Mutations in a minibinder designed against a biotin ligase

The target is biotin--[acetyl-CoA-carboxylase] ligase from the PVC group, possibly a single domain of it.

Target sequence: MEFRFHRKETTASTNADAREGRPGDVFVAEFQTAGRGRLDHEWHAARGENLTFSVVLDAADMSPAEVATFPLVVGLAVTRAVGALLGSSFQVAVKWPNDVLVGGRKICGILCERNGDAVIAGVGLNVNQTDFPSEIAARATSLRLIAGSPFDRDGVLNGIIAEIGDMHSRWLRGGFAALRGAFAAVDCLKGREVAVLATDGDAAPIKGLCGGVQEDGSLLVGETRVYAGEAHVSEIGLTP

Starting binder sequence: MIEIKKEKDFLIFTAKEKLNEDEVKEFYEKVLSILDSLSKEGKLNWFSDGPRMIYTKDGRPVIVAEVKGLR

Predicted structure:
Amino acid sequence: MEFRFHRKETTASTNADAREGRPGDVFVAEFQTAGRGRLDHEWHAARGENLTFSVVLDAADMSPAEVATFPLVVGLAVTRAVGALLGSSFQVAVKWPNDVLVGGRKICGILCERNGDAVIAGVGLNVNQTDFPSEIAARATSLRLIAGSPFDRDGVLNGIIAEIGDMHSRWLRGGFAALRGAFAAVDCLKGREVAVLATDGDAAPIKGLCGGVQEDGSLLVGETRVYAGEAHVSEIGLTP
Amino acid sequence: MIEIKKEKDFLIFTAKEKLNEDEVKEFYEKVLSILDSLSKEGKLNWFSDGPRMIYTKDGRPVIVAEVKGLR
């Protein structure tokens, strides 16, 4: 698959730019004035130090249920690219449904949206930033903080786009089911005690030993399949 | 057998009765199908990781989906 890169210094959001794009378009910005994560969370990125991009990909033949798995596909692609850069001494993982962690700290956020027959994969990766706002500093990291030296952002971008293209091609052929084996190796929550909470609800959390992400992209928590939500590691006698 | 409510940038889908495991999967897939149909008609975009599932006090599943461009 060929990719066409469109670069801006500043934009409102690269996902918004991508809504006007076609499969193969990649929209890259140095800064987003309205950058967002999942569920209206803010994405904090310093100008010129990180990667902020959105790629448009074909999904015309994918069912809505398969489209719902795509953030996991993108997460897997990012773990492969980041793992290649950092080497085997660092644990690179996906936290269901859309975060990439290194050593338990967030390095990448993913925000995918269905746009007609396409999917848009919005990716924010901390590359060279070392100074994070105090609100997130304890739970954030970057490639530079981990490796001790800066990275070539264009090289990192090209590596991630290559992995996204490869994983997308496999996803078109066999769905997430075909990728689940590879995903299991990077599944942050598998084997841990987890709790899944509604953001607004008083409903009791779904708790239990996590069986990991299933063939349909759901998270198995105890005997319950959770199709959507936000999961947190909970330890006995500590916190959810 | 699905109630649909709109609140700001959210569509809220409530099952009208308690569902077993297979029925919950069917409910989820039906909600995604509705969102996808609306998206293909140009009426909204939906975040593919965005629907949350919660339950009422009497055990009926609810899906809360964030959308963009709802028209």

All structures and outcomes described here are computed, and none has been tested in the laboratory.

The first variant changes P to D at position 51, where the binder's loop proline grazes target A228 and G229. Predicted affinity decreases sharply. No reliable pose emerges, but the rigid proline may be needed to shape the loop.

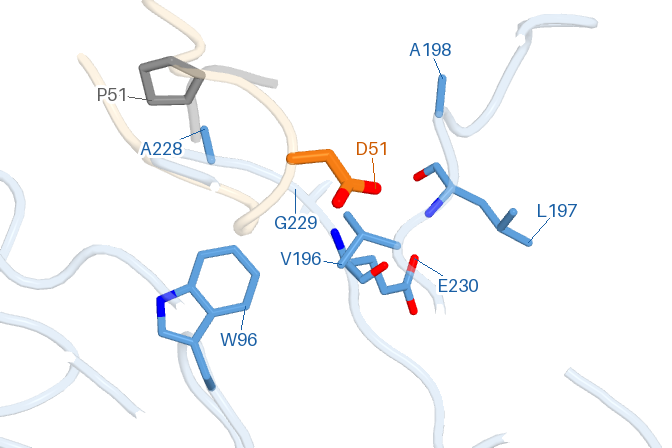
P to D at position 51, overlaid on the earlier pose near target A228 and G229, with the old side chain gray, the new one orange and target residues blue. Each close-up shows one of several predicted models, with close polar atoms joined by dashes; the discussion ignores those that don't recur across predictions.

In the binder's first helix, Y28 rests against target Y227. Changing Y to Q at position 28 brings a large decrease in predicted affinity. The variant cannot be placed with confidence; glutamine is probably a poor substitute for a ring packed against another ring.

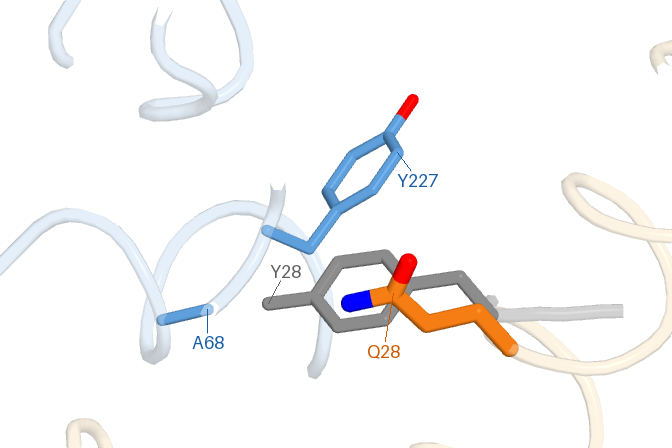
Y to Q at position 28, with target A68 and Y227.

The mutation S to V at position 33 alters a helix residue that only brushes target P64. Predicted affinity is essentially unchanged. Valine makes the same marginal contact, suggesting a peripheral position. The starting design remains the best so far.

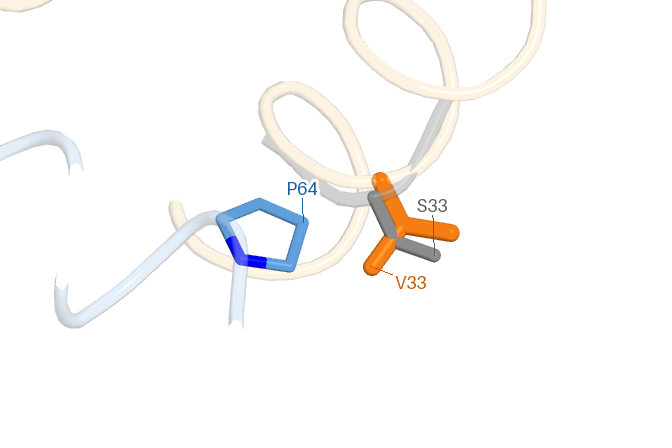
S to V at position 33, with target P64.

Binder S39 hydrogen bonds to the backbone of target G116. With S to L at position 39, predicted affinity decreases. Leucine packs against target R114 but cannot form that bond, and binder W46 moves from target P64 and V67 toward R19 and E113. Either change may contribute.

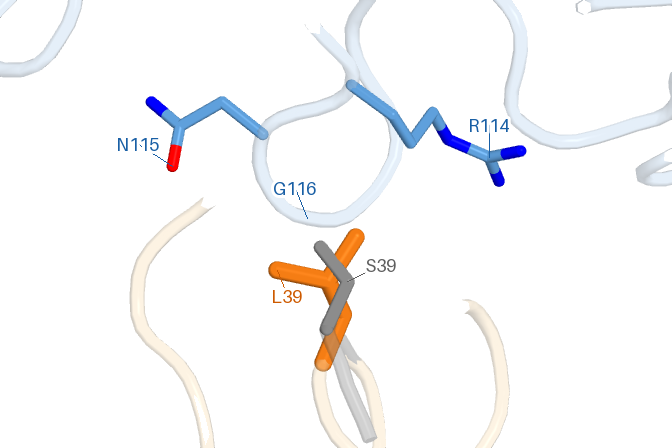
S to L at position 39, with target R114, N115 and G116.

Next comes F to Y at position 47, a binder loop residue lying against target L111 and E113. Predicted affinity holds steady. Tyrosine keeps both contacts and adds a hydrogen bond to target R36, while binder M53 loses touch with target Y227. The shared ring appears sufficient, and F47 stays.

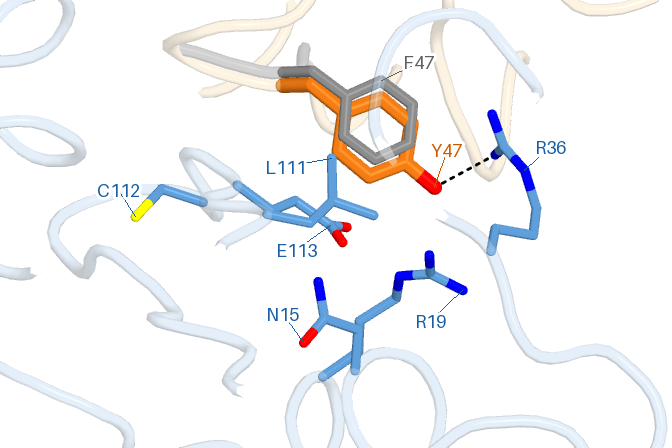
F to Y at position 47, with target R36, L111 and E113.

Changing R to N at position 52 shortens a binder strand residue that contacts target L39 and T199. Little happens to predicted affinity. Asparagine reaches only L39, so the long, charged side chain seems dispensable. The mutation is not retained.

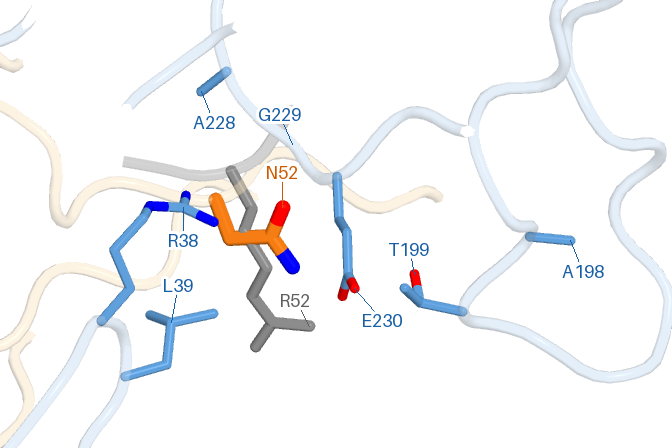
R to N at position 52, with target R38, L39 and T199.

Binder N45, in the loop, hydrogen bonds to target E113 and N115. On changing N to R at position 45, predicted affinity increases, and this variant becomes the best design so far. The arginine loses those bonds and sits near the like-charged target R19, so its own contacts do not explain the gain. A shift in pose may be responsible, as binder R52 now meets target G229 and binder I54 meets target A203.

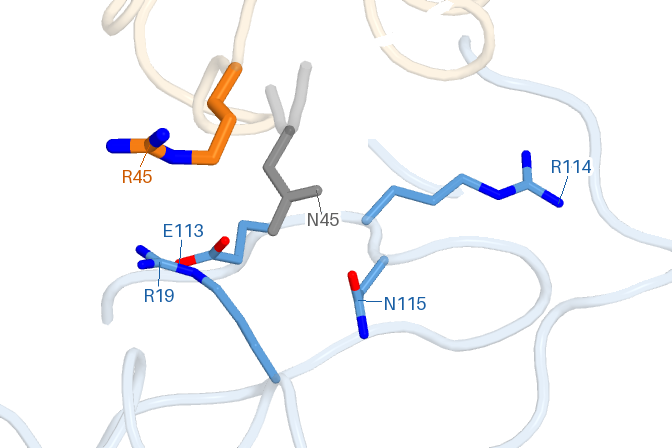
N to R at position 45, with target R19, E113 and N115.

In this design, binder R52 touches target L39 and G229, close to the positive charge of target R38. The mutation R to K at position 52 decreases predicted affinity and is discarded. Lysine contacts target T199 instead. Since asparagine was tolerated earlier, the reason is unclear.

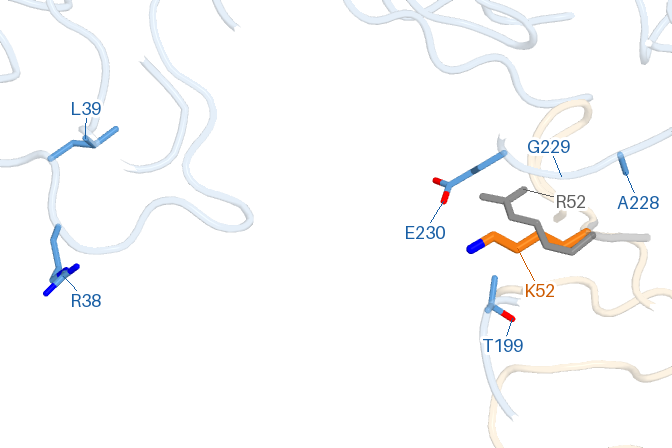
R to K at position 52, with target L39, T199 and G229.

The next variant changes S to I at position 48, where the binder's loop serine touches target V67 and hydrogen bonds to the backbone of target C112. Predicted affinity increases greatly. Isoleucine preserves the backbone-to-backbone bond and packs against target V67, A68, P71, C112, E113, R114 and V119. It probably fills a largely nonpolar pocket between a helix and neighboring strands that serine left partly empty. The best design so far now carries R45 and I48.

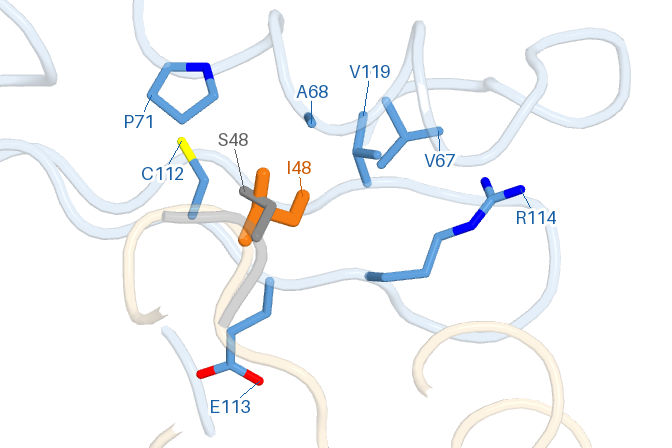
S to I at position 48, with target V67, A68, P71, C112 and V119.

Binder M53 lies against target Y227 and shares a backbone hydrogen bond with target A228. After M to I at position 53, predicted affinity decreases steeply. Isoleucine still touches Y227, but the backbone bond disappears, as do the bonds from binder K25 to target D216 and from binder Y28 to target Y227. Branching near the backbone may unseat this whole patch.

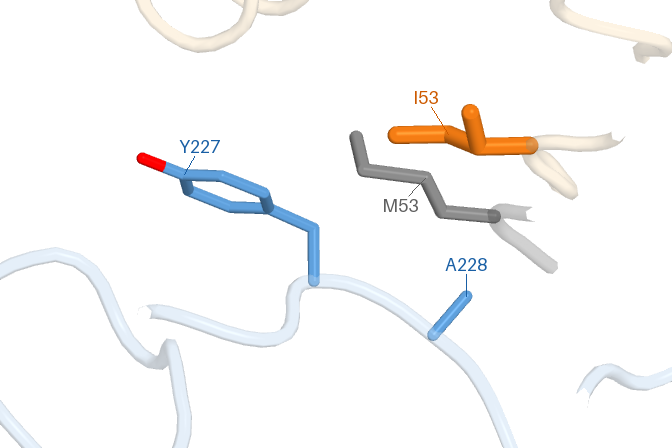
M to I at position 53, with target Y227 and A228.

The mutation K to I at position 25 replaces a binder helix lysine that forms a salt bridge with target D216 and leans on target Y227. A large decrease in predicted affinity follows. Isoleucine keeps the Y227 contact but has no charge to pair with D216, the likeliest cause. Binder W46 also loses target P64 and V67.

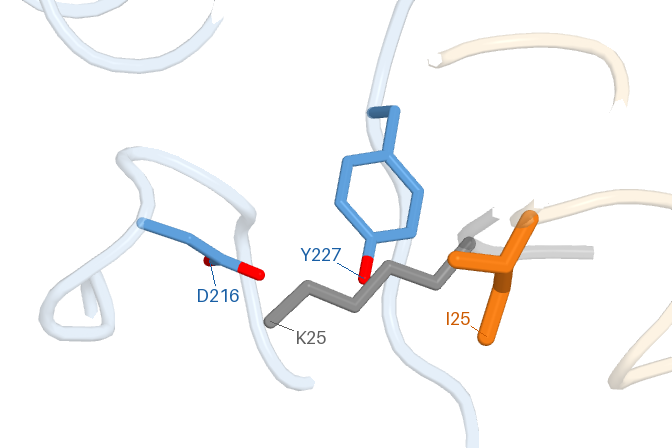
K to I at position 25, with target D216 and Y227.

Binder Y28 now both packs against target Y227 and hydrogen bonds to its backbone. Changing Y to S at position 28 decreases predicted affinity. Serine remains in contact but loses the bond. Together with the glutamine variant, this suggests that the site needs tyrosine's bulk and reach, beyond simple polarity.

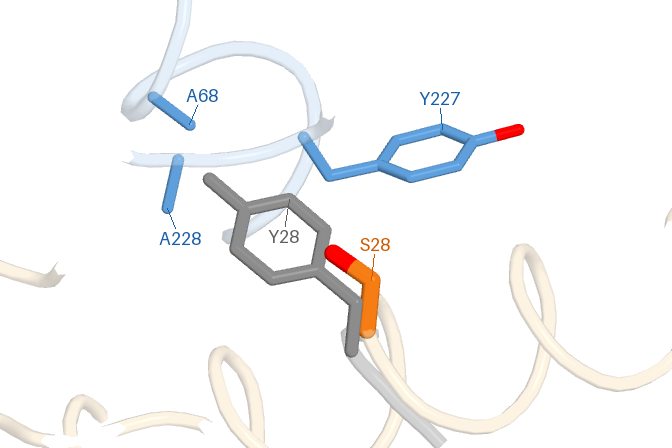
Y to S at position 28, with target A68, Y227 and A228.

Further along the helix, binder D36 touches target P64 and forms a salt bridge with target R114. With D to P at position 36, predicted affinity decreases sharply. There is no dependable pose to inspect. Proline removes the charge and tends to break helices, and either effect could be responsible.

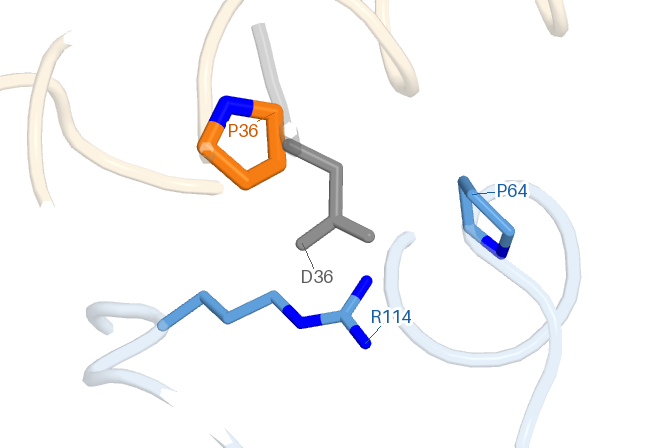
D to P at position 36, with target P64 and R114.

Another variant changes R to Y at position 52, where the binder's arginine now contacts only target G229. Predicted affinity stays about level. Tyrosine just skims target A228 and G229, consistent with a position that contributes little packing. R52 is kept.

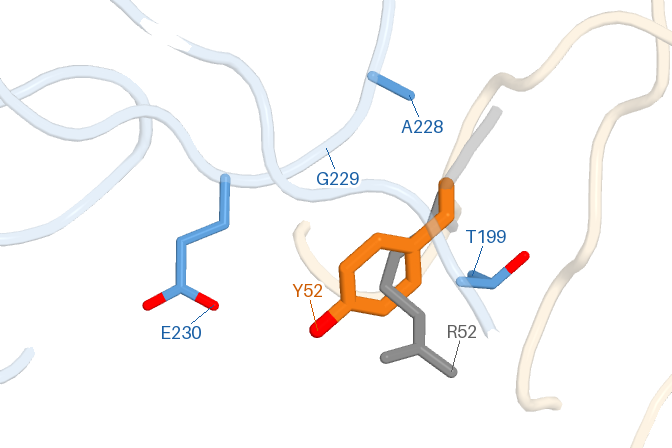
R to Y at position 52, with target T199, A228 and G229.

Binder Y55, on the same strand, makes only glancing contact with target A203 and I206. For Y to V at position 55, the decrease in predicted affinity is large. Valine grazes target D200 and A203, while three links vanish elsewhere: binder K25 to target D216, binder D49 to target C112, and binder M53 to target A228. The ring may therefore support the binder's shape more than it grips the target.

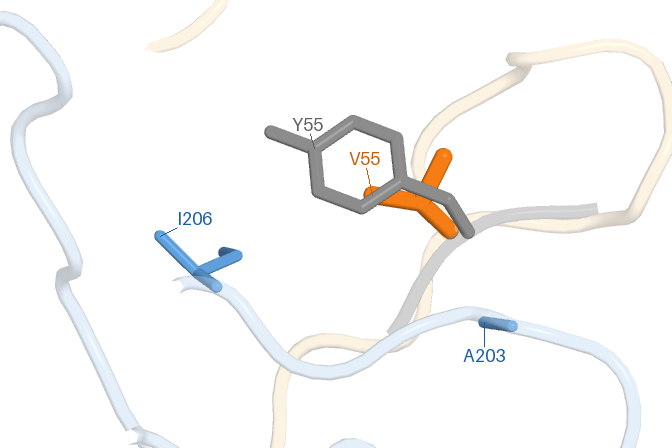
Y to V at position 55, with target A203 and I206.

Binder I48 occupies the pocket lined by target V67, A68, P71 and V119. Changing I to V at position 48 leaves predicted affinity much the same. Valine keeps the backbone bond to target C112 and every contact except V119, so a slightly smaller nonpolar side chain apparently suffices. I48 is retained.

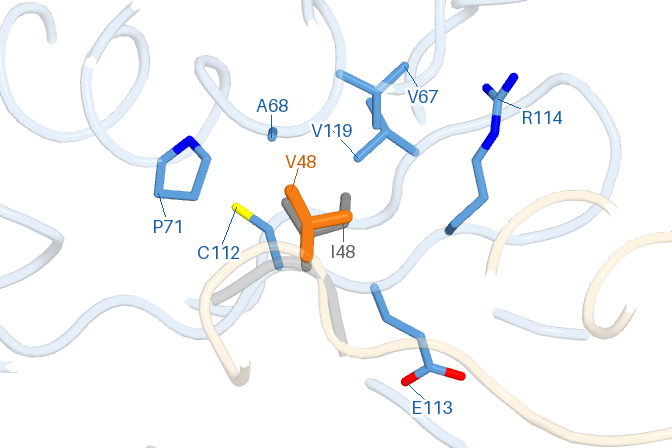
I to V at position 48, with target V67, A68, P71 and V119.

The best design overall combines N to R at position 45 with S to I at position 48. Its interface is confidently modelled, and its predicted affinity is far above that of the starting design.

Final binder sequence: MIEIKKEKDFLIFTAKEKLNEDEVKEFYEKVLSILDSLSKEGKLRWFIDGPRMIYTKDGRPVIVAEVKGLR

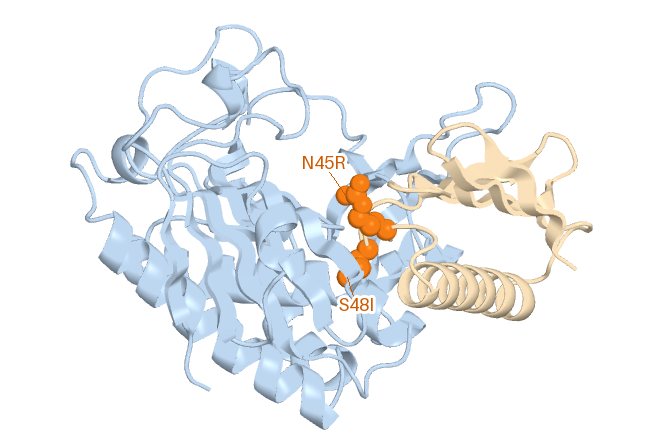
The final complex, with the target pale blue, the binder pale orange and the mutated side chains as orange spheres.

The predictions favor a binder that holds two regions of this target. At the first, a loop pairs its backbone with target C112 and R114 and places a branched nonpolar residue, isoleucine or valine, at position 48 against target V67, A68 and P71. Position 47 accepts phenylalanine or tyrosine, and arginine is preferred to asparagine at position 45, for uncertain reasons. At the second region, around target Y227, the predictions favor tyrosine at binder position 28, methionine at 53 and lysine at 25 to pair with target D216.

They also favor keeping binder P51, Y55, the small polar S39, and D36 opposite target R114. Positions 33 and 52 are more permissive, although lysine at 52 decreases predicted affinity. The changes to avoid are proline at helix position 36, loss of the charge at 25, branching at 53, and smaller replacements for the tyrosines at 28 and 55.